The binder covers a broad surface of a 3'-5' exonuclease from Eubacteriales, whose sequence here may represent a single domain. Hydrophobic side chains from the target's strands form part of this surface, and helices and loops add a mixture of aromatic, aliphatic and charged groups.

Target sequence: MKRVYIDFEMNMPNSKSKRAVFNSDIIAIGAVMYDEKTKNIDKFKSLIRPVSNEELYPHIQELTHISSEELKSAPSYEDVMRKFKKWLGIFSDIKGIYTFG

The starting design is a minibinder of 91 residues. It lays its second helix across this surface, with further contacts from its first and third helices and its loops.

Starting sequence: QNYLSKKEAKERVKDVVEFLEENVKENEDDPEKIRKIGIKGLQAYLQILVGSGSEDKDEIKIITDFDFGKPITKEIIRDFVKKLKKVYGIN

All structures and outcomes below come from a structural model, so they are plausible predictions that no experiment has checked. Each step mutates the working design, meaning the best binder so far, and is compared with it.

## Step 1: Gln1 and Phe68

Gln1→Leu and Phe68→Met alter two binder loops. Gln1 lies against target Thr99 and Gly101, and Phe68 against target Met81 and Arg82.

Predicted affinity is lower, and the pair is dropped. Met68 also reaches target Tyr77 and Glu78, but Leu1 only grazes its neighbours. The cost may lie in the looser terminus or the missing aromatic ring.

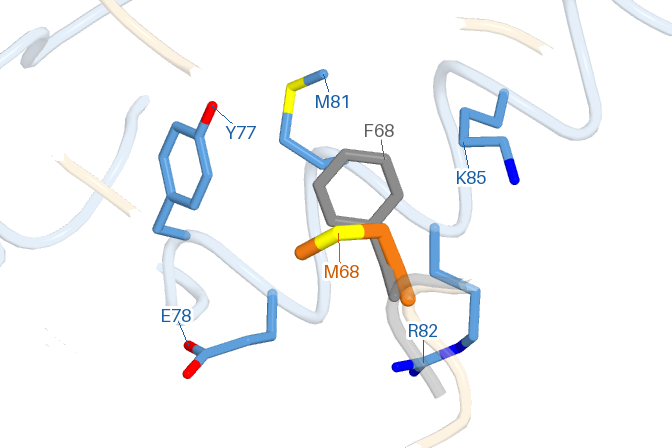
Phe68→Met beside target Tyr77, Glu78, Met81 and Arg82, with the old side chain gray, the new one orange and target residues blue. Each close-up shows one of several predicted models, with close polar atoms joined by dashes; the text follows the consensus of the predictions, so the two can differ.

## Step 2: Lys40

Lys40→Asn shortens a side chain in the second helix. The lysine touches target Phe22 and Val51, hydrogen-bonds to the Ser24 backbone and forms a salt bridge with Asp25.

This variant is predicted to bind better and becomes the working design. Asn40 rests against target Phe22 and hydrogen-bonds to its backbone, while binder Asp15 also comes to touch Phe22. A short amide probably fits here more readily than a long, flexible lysine, even at the price of a salt bridge.

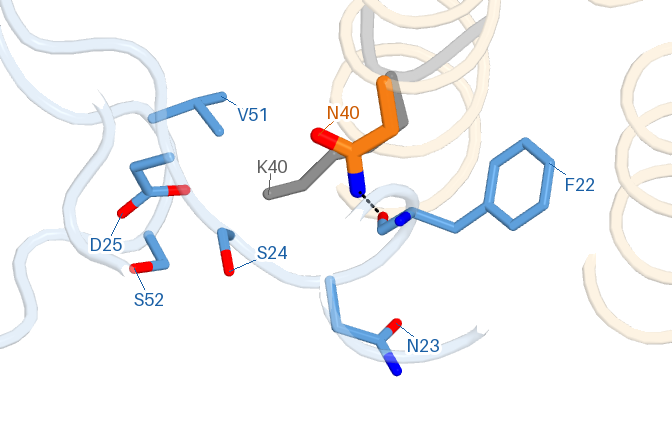
Lys40→Asn with target Phe22, Ser24, Asp25 and Val51.

## Step 3: Ala44 and Ile60

Ala44→Val in the second helix comes with Ile60→Met in the third. Ala44 touches target Phe22, and Ile60 touches target Ile97.

Predicted affinity is higher, so both join Asn40 in the working design. Each keeps its contact, while Val44 adds target Val21 and Met60 adds target Gly96. Fuller coverage of the surface is a likely reason, though neither mutation can be credited separately.

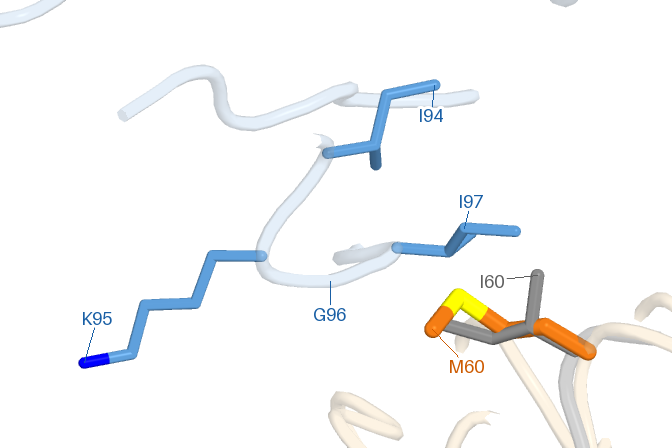
Ile60→Met beside the target loop from Ile94 to Ile97.

## Step 4: Asp15 and Thr64

Asp15→Lys reverses a charge in the first helix, and Thr64→Leu changes the third. Asp15 touches target Phe22 and forms a salt bridge with Lys18, while the Thr64 backbone hydrogen-bonds to target Lys85.

The pair is predicted to bind worse and is set aside. Lys15 keeps only the Phe22 contact, and Leu64 meets target Leu88 but loses the backbone bond. Either lost polar link could matter, as could repulsion from target Lys18.

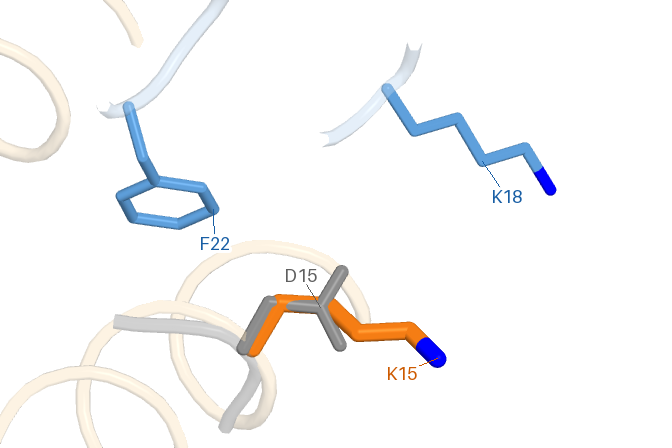
Asp15→Lys with target Lys18 and Phe22.

## Step 5: Gln47 and Val50

Gln47→Tyr and Val50→Gln both fall in the second helix. Gln47 touches target Phe8. Val50 nestles among target Ile6, Phe8, Ile97, Tyr98 and Thr99, sharing a backbone hydrogen bond with Thr99.

Predicted affinity is far lower, and neither is kept. Tyr47 turns to target Met10 and Met12. Gln50 touches target Asp7 and Phe8 and bonds to the Phe8 backbone, giving up valine's other partners. A polar amide probably suits this hydrophobic patch poorly, though the bulky tyrosine may contribute.

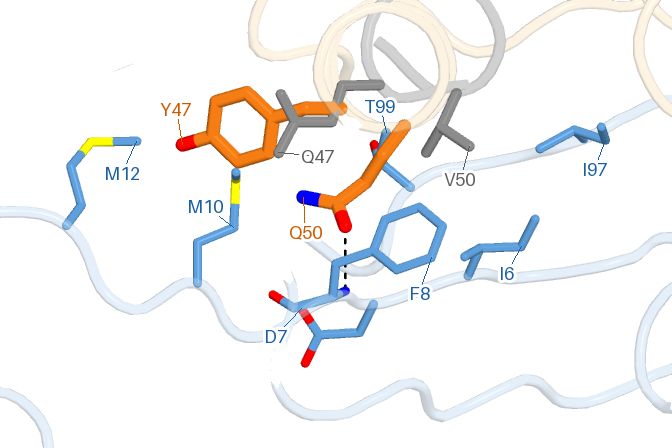
Val50→Gln and Gln47→Tyr with target Ile6, Phe8, Met10, Met12 and Thr99.

## Step 6: Gly69

Gly69→Asp adds a side chain at a loop position that only brushes target Arg82.

Predicted affinity is about the same, so glycine stays. Asp69 forms a salt bridge with Arg82, but water may compete for these charges well enough to leave little net gain.

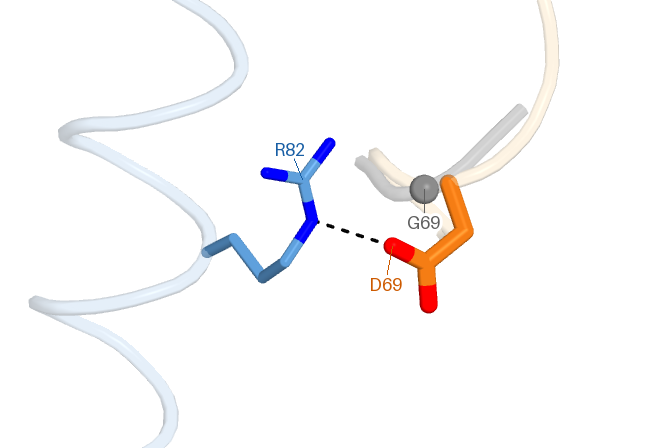
Gly69→Asp beside target Arg82.

## Step 7: Leu42 and Val50

Leu42→Ala and Val50→Asp alter the second helix. Leu42 leans on target Tyr77, and Val50 occupies the hydrophobic patch around target Ile6 and Phe8.

The result is predicted to bind far worse and is discarded. Ala42 scarcely reaches Tyr77. Asp50 hydrogen-bonds with target Thr99 and Gly101 but loses valine's nonpolar contacts, and the binder's backbone bonds to target Lys85 disappear. Burying a charge at position 50 is probably costly, although the shortened residue 42 may share the blame.

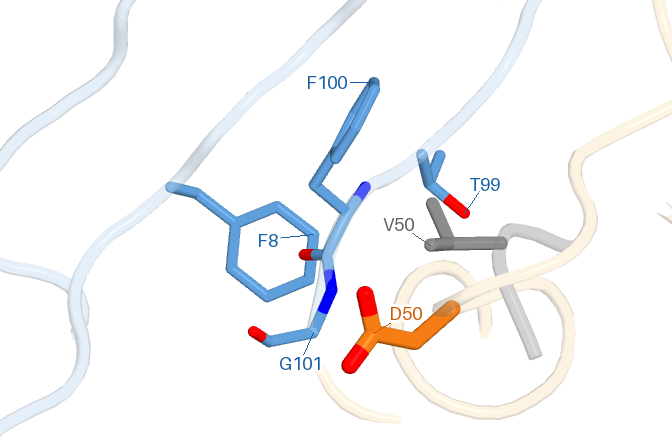
Val50→Asp near target Phe8, Thr99 and Gly101, with the old binder laid onto the new pose.

## Step 8: Phe19

Phe19→Ile replaces a ring in the first helix that lies against target Phe22.

The variant is predicted to bind about equally well and is not adopted. Ile19 still meets Phe22. Binder Leu20 gains contact with that ring as Asp15 and Val16 lose it, and binder Glu22 pairs with target Arg19. These exchanges appear to balance.

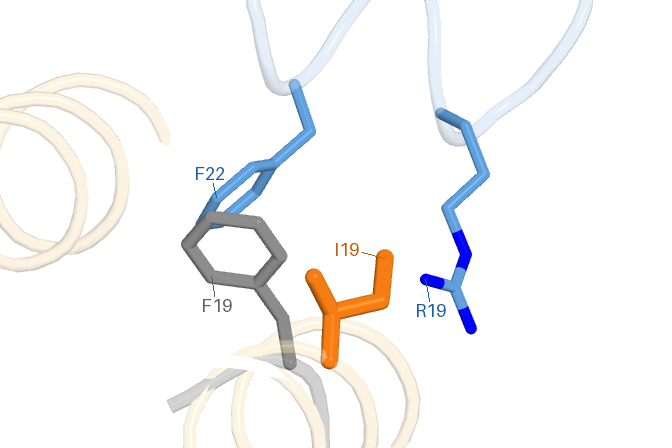
Phe19→Ile with target Arg19 and Phe22.

## Step 9: Arg35

Arg35→Gln puts a neutral amide in the second helix, where arginine forms a salt bridge with target Glu78.

Predicted affinity is far lower, and arginine stays. Gln35 hydrogen-bonds to Glu78, while binder Ile72 loses touch with that residue. Since the mutation stands alone, it suggests that a neutral hydrogen bond cannot replace this charge pair.

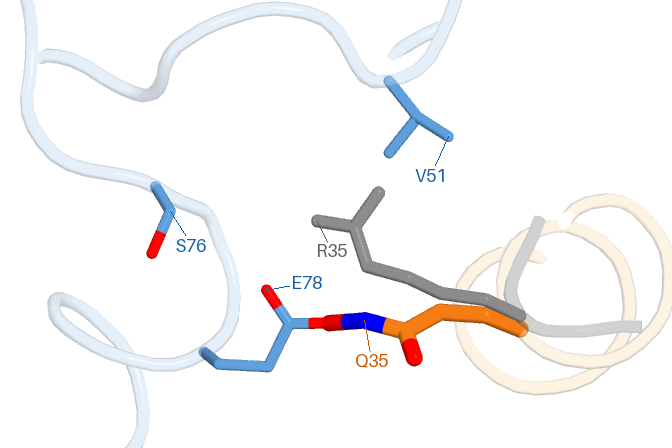
Arg35→Gln with target Val51, Ser76 and Glu78.

## Step 10: Arg35

Arg35→Phe exchanges the same partner of target Glu78 for an aromatic ring.

This design is also predicted to bind far worse and is dropped. Phe35 lies against Glu78 but offers neither a positive charge nor a hydrogen bond, so contact alone seems insufficient.

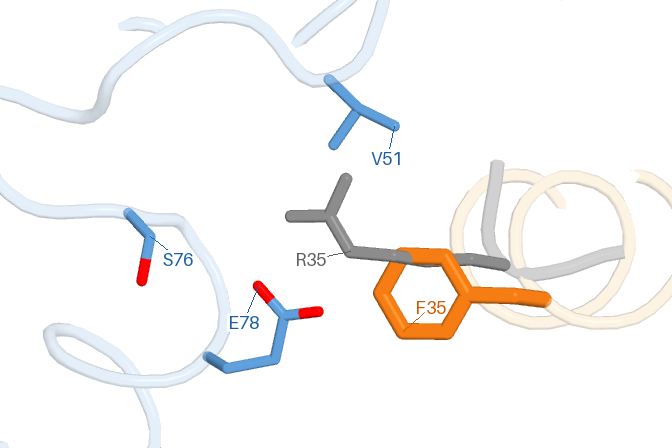
Arg35→Phe with target Val51, Ser76 and Glu78.

## Step 11: Leu46 and Phe68

Leu46→Asp and Phe68→Asp introduce two acids. Leu46, in the second helix, touches target Phe8, while the loop residue Phe68 now spans target Tyr77, Met81, Arg82 and Lys85.

Predicted affinity is lower, leaving the working design unchanged. Asp46 stays against Phe8 and hydrogen-bonds to Tyr77, but Asp68 only skims Arg82 and Lys85. The new polar contacts probably fail to repay the lost hydrophobic ones.

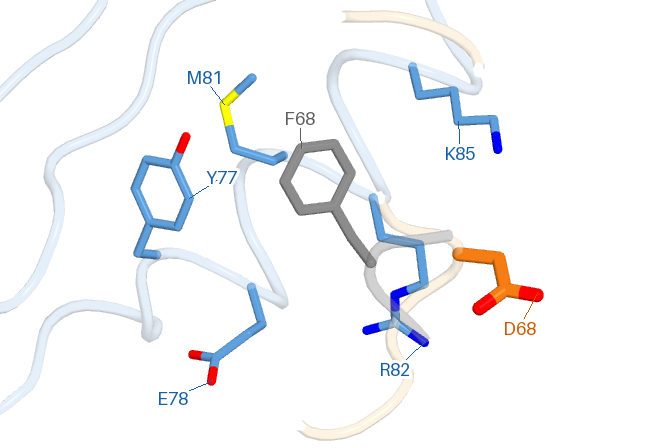
Phe68→Asp with target Tyr77, Met81, Arg82 and Lys85.

## Step 12: Ile39 and Leu49

Ile39→Leu and Leu49→Glu both sit in the second helix. Ile39 contacts target Val51 and Tyr77, whereas Leu49 just grazes target Ile97.

Together they are predicted to bind far worse, and both are discarded. Leu39 keeps its partners and adds target Glu78, and Glu49 remains marginal. Elsewhere binder Tyr3, Asn40 and Val50 lose some packing, but the contacts do not clearly explain so large a drop.

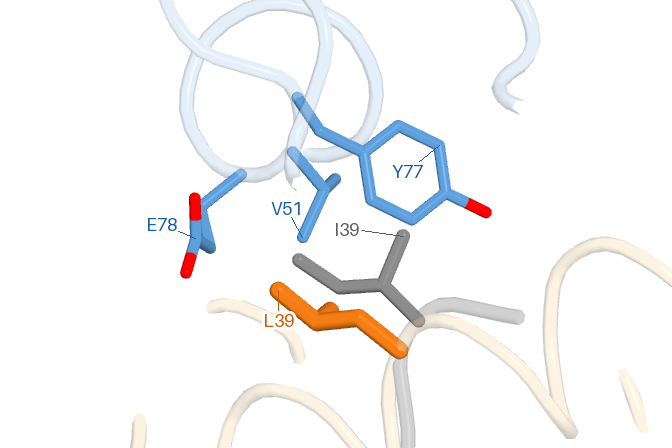
Ile39→Leu with target Val51, Tyr77 and Glu78.

## Step 13: Leu46

Leu46→Phe enlarges a side chain in the second helix that touches target Phe8.

Predicted affinity hardly moves, so leucine remains. Phe46 reaches target Ile6, Phe8, Ile29, Met81 and Phe84. There seems to be room for a ring, but the wider contact brings no evident benefit, for reasons the contacts leave unclear.

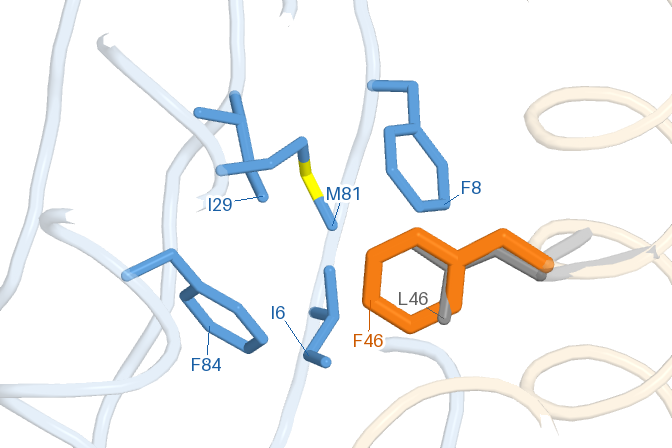
Leu46→Phe among target Ile6, Phe8, Ile29, Met81 and Phe84.

## Step 14: Val44 and Gly53

Val44→Gln is paired with Gly53→Ala. The helical Val44 touches target Val21 and Phe22, and the loop residue Gly53 lightly brushes target Ile97 and Tyr98.

The pair is predicted to bind about as well as the working design and is not carried forward. Gln44 keeps Phe22 and hydrogen-bonds to the Val21 backbone, while Ala53 settles against Tyr98. Position 44 may accept different ways of engaging the same partners, unless the two effects cancel.

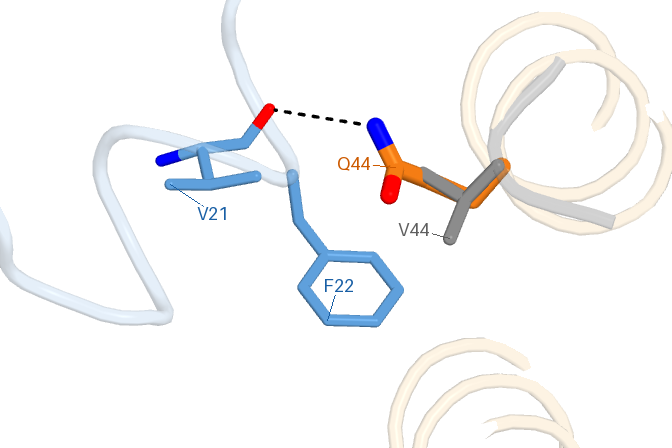
Val44→Gln with target Val21 and Phe22.

## Step 15: Ile39 and Glu55

Ile39→Met accompanies Glu55→Tyr. Ile39 rests on target Val51 and Tyr77. Glu55, in a loop, forms a salt bridge with target Arg3, touches Lys95 and Tyr98, and hydrogen-bonds to Tyr98.

Predicted affinity is far lower, and neither is retained. Met39 keeps its partners and adds target Glu78. Tyr55 trades all of glutamate's contacts for target Ile97, and binder Ser54 loses its backbone bond to that residue. Disruption of this loop is a plausible cause, though Met39 may contribute.

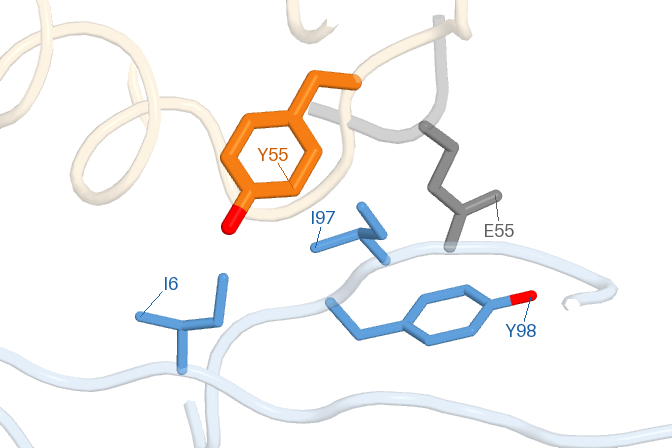
Glu55→Tyr near target Ile6, Ile97 and Tyr98, with the old binder laid onto the new pose.

## Step 16: Phe19 and Arg35

Phe19→Leu changes a neighbour of target Phe22, and Arg35→Tyr changes the salt-bridge partner of target Glu78.

The variant is predicted to bind far worse and is set aside. Leu19 still touches Phe22, while Tyr35 meets target Val51 and hydrogen-bonds to Glu78. Given steps 9 and 10, the missing positive charge is the likelier cause.

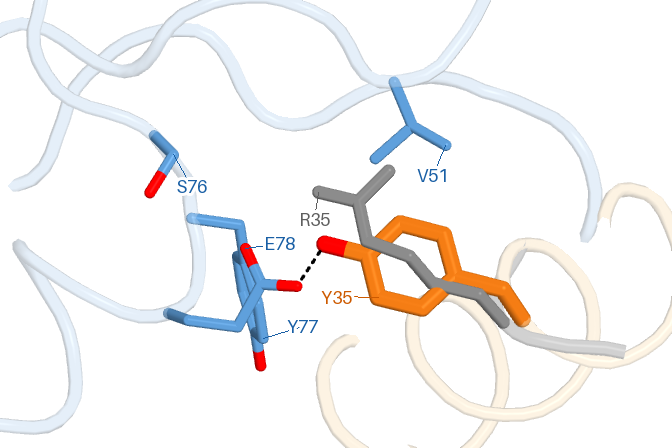
Arg35→Tyr with target Val51, Ser76, Tyr77 and Glu78.

## Step 17: Glu55

Glu55→Arg reverses the charge of the loop residue that pairs with target Arg3 and touches Lys95 and Tyr98.

Predicted affinity is far lower, so glutamate stays. Arg55 hydrogen-bonds to target Tyr98 and the Ile97 backbone, but the salt bridge is gone. With target Arg3 and Lys95 nearby, this site probably needs a negative charge.

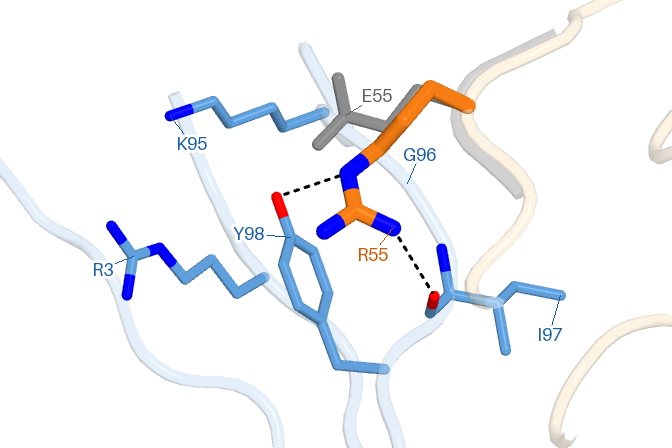
Glu55→Arg with target Arg3, Lys95, Ile97 and Tyr98.

## What the target wants

The best design overall is the one from step 3. It carries Lys40→Asn, Ala44→Val and Ile60→Met, has a confidently modelled interface, and is predicted to bind better than the start.

Final sequence: QNYLSKKEAKERVKDVVEFLEENVKENEDDPEKIRKIGINGLQVYLQILVGSGSEDKDEMKIITDFDFGKPITKEIIRDFVKKLKKVYGIN

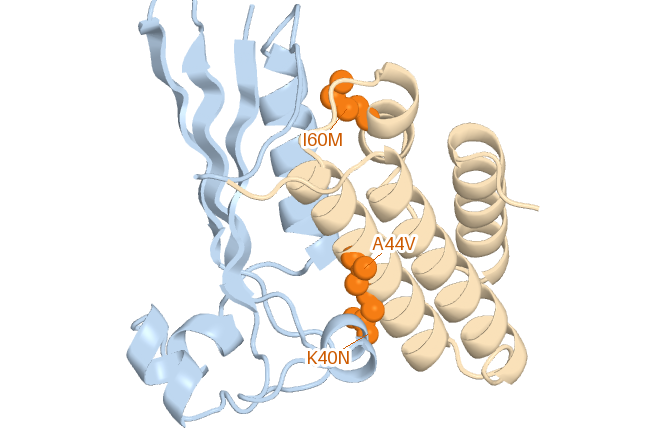
The whole final complex, with the target pale blue, the binder pale orange and side chains that differ from the start as orange spheres.

The predictions most clearly favor two charged anchors on the binder: Arg35 facing target Glu78, and Glu55 facing target Arg3. Every replacement tried at either position comes with far lower predicted affinity, even when hydrogen bonds remain. Salt bridges are not equally valuable, however, since adding one at binder position 69 makes little difference and the one at position 40 is dispensable.

The predictions also favor a compact hydrophobic residue at binder position 50, against target Ile6 and Phe8, although that evidence comes from paired mutations. Around target Phe22 they favor a short amide at binder position 40, and they favor Val44 together with Met60. Binder position 19 accepts phenylalanine or isoleucine, and position 46 accepts leucine or phenylalanine.

They argue against neutralizing or reversing the charged anchors and against polar side chains at position 50. More tentatively, they favor keeping binder Asp15, Ile39 and Phe68, each changed only alongside another mutation. Throughout, matching the local charge and polarity appears to matter more than touching additional target residues.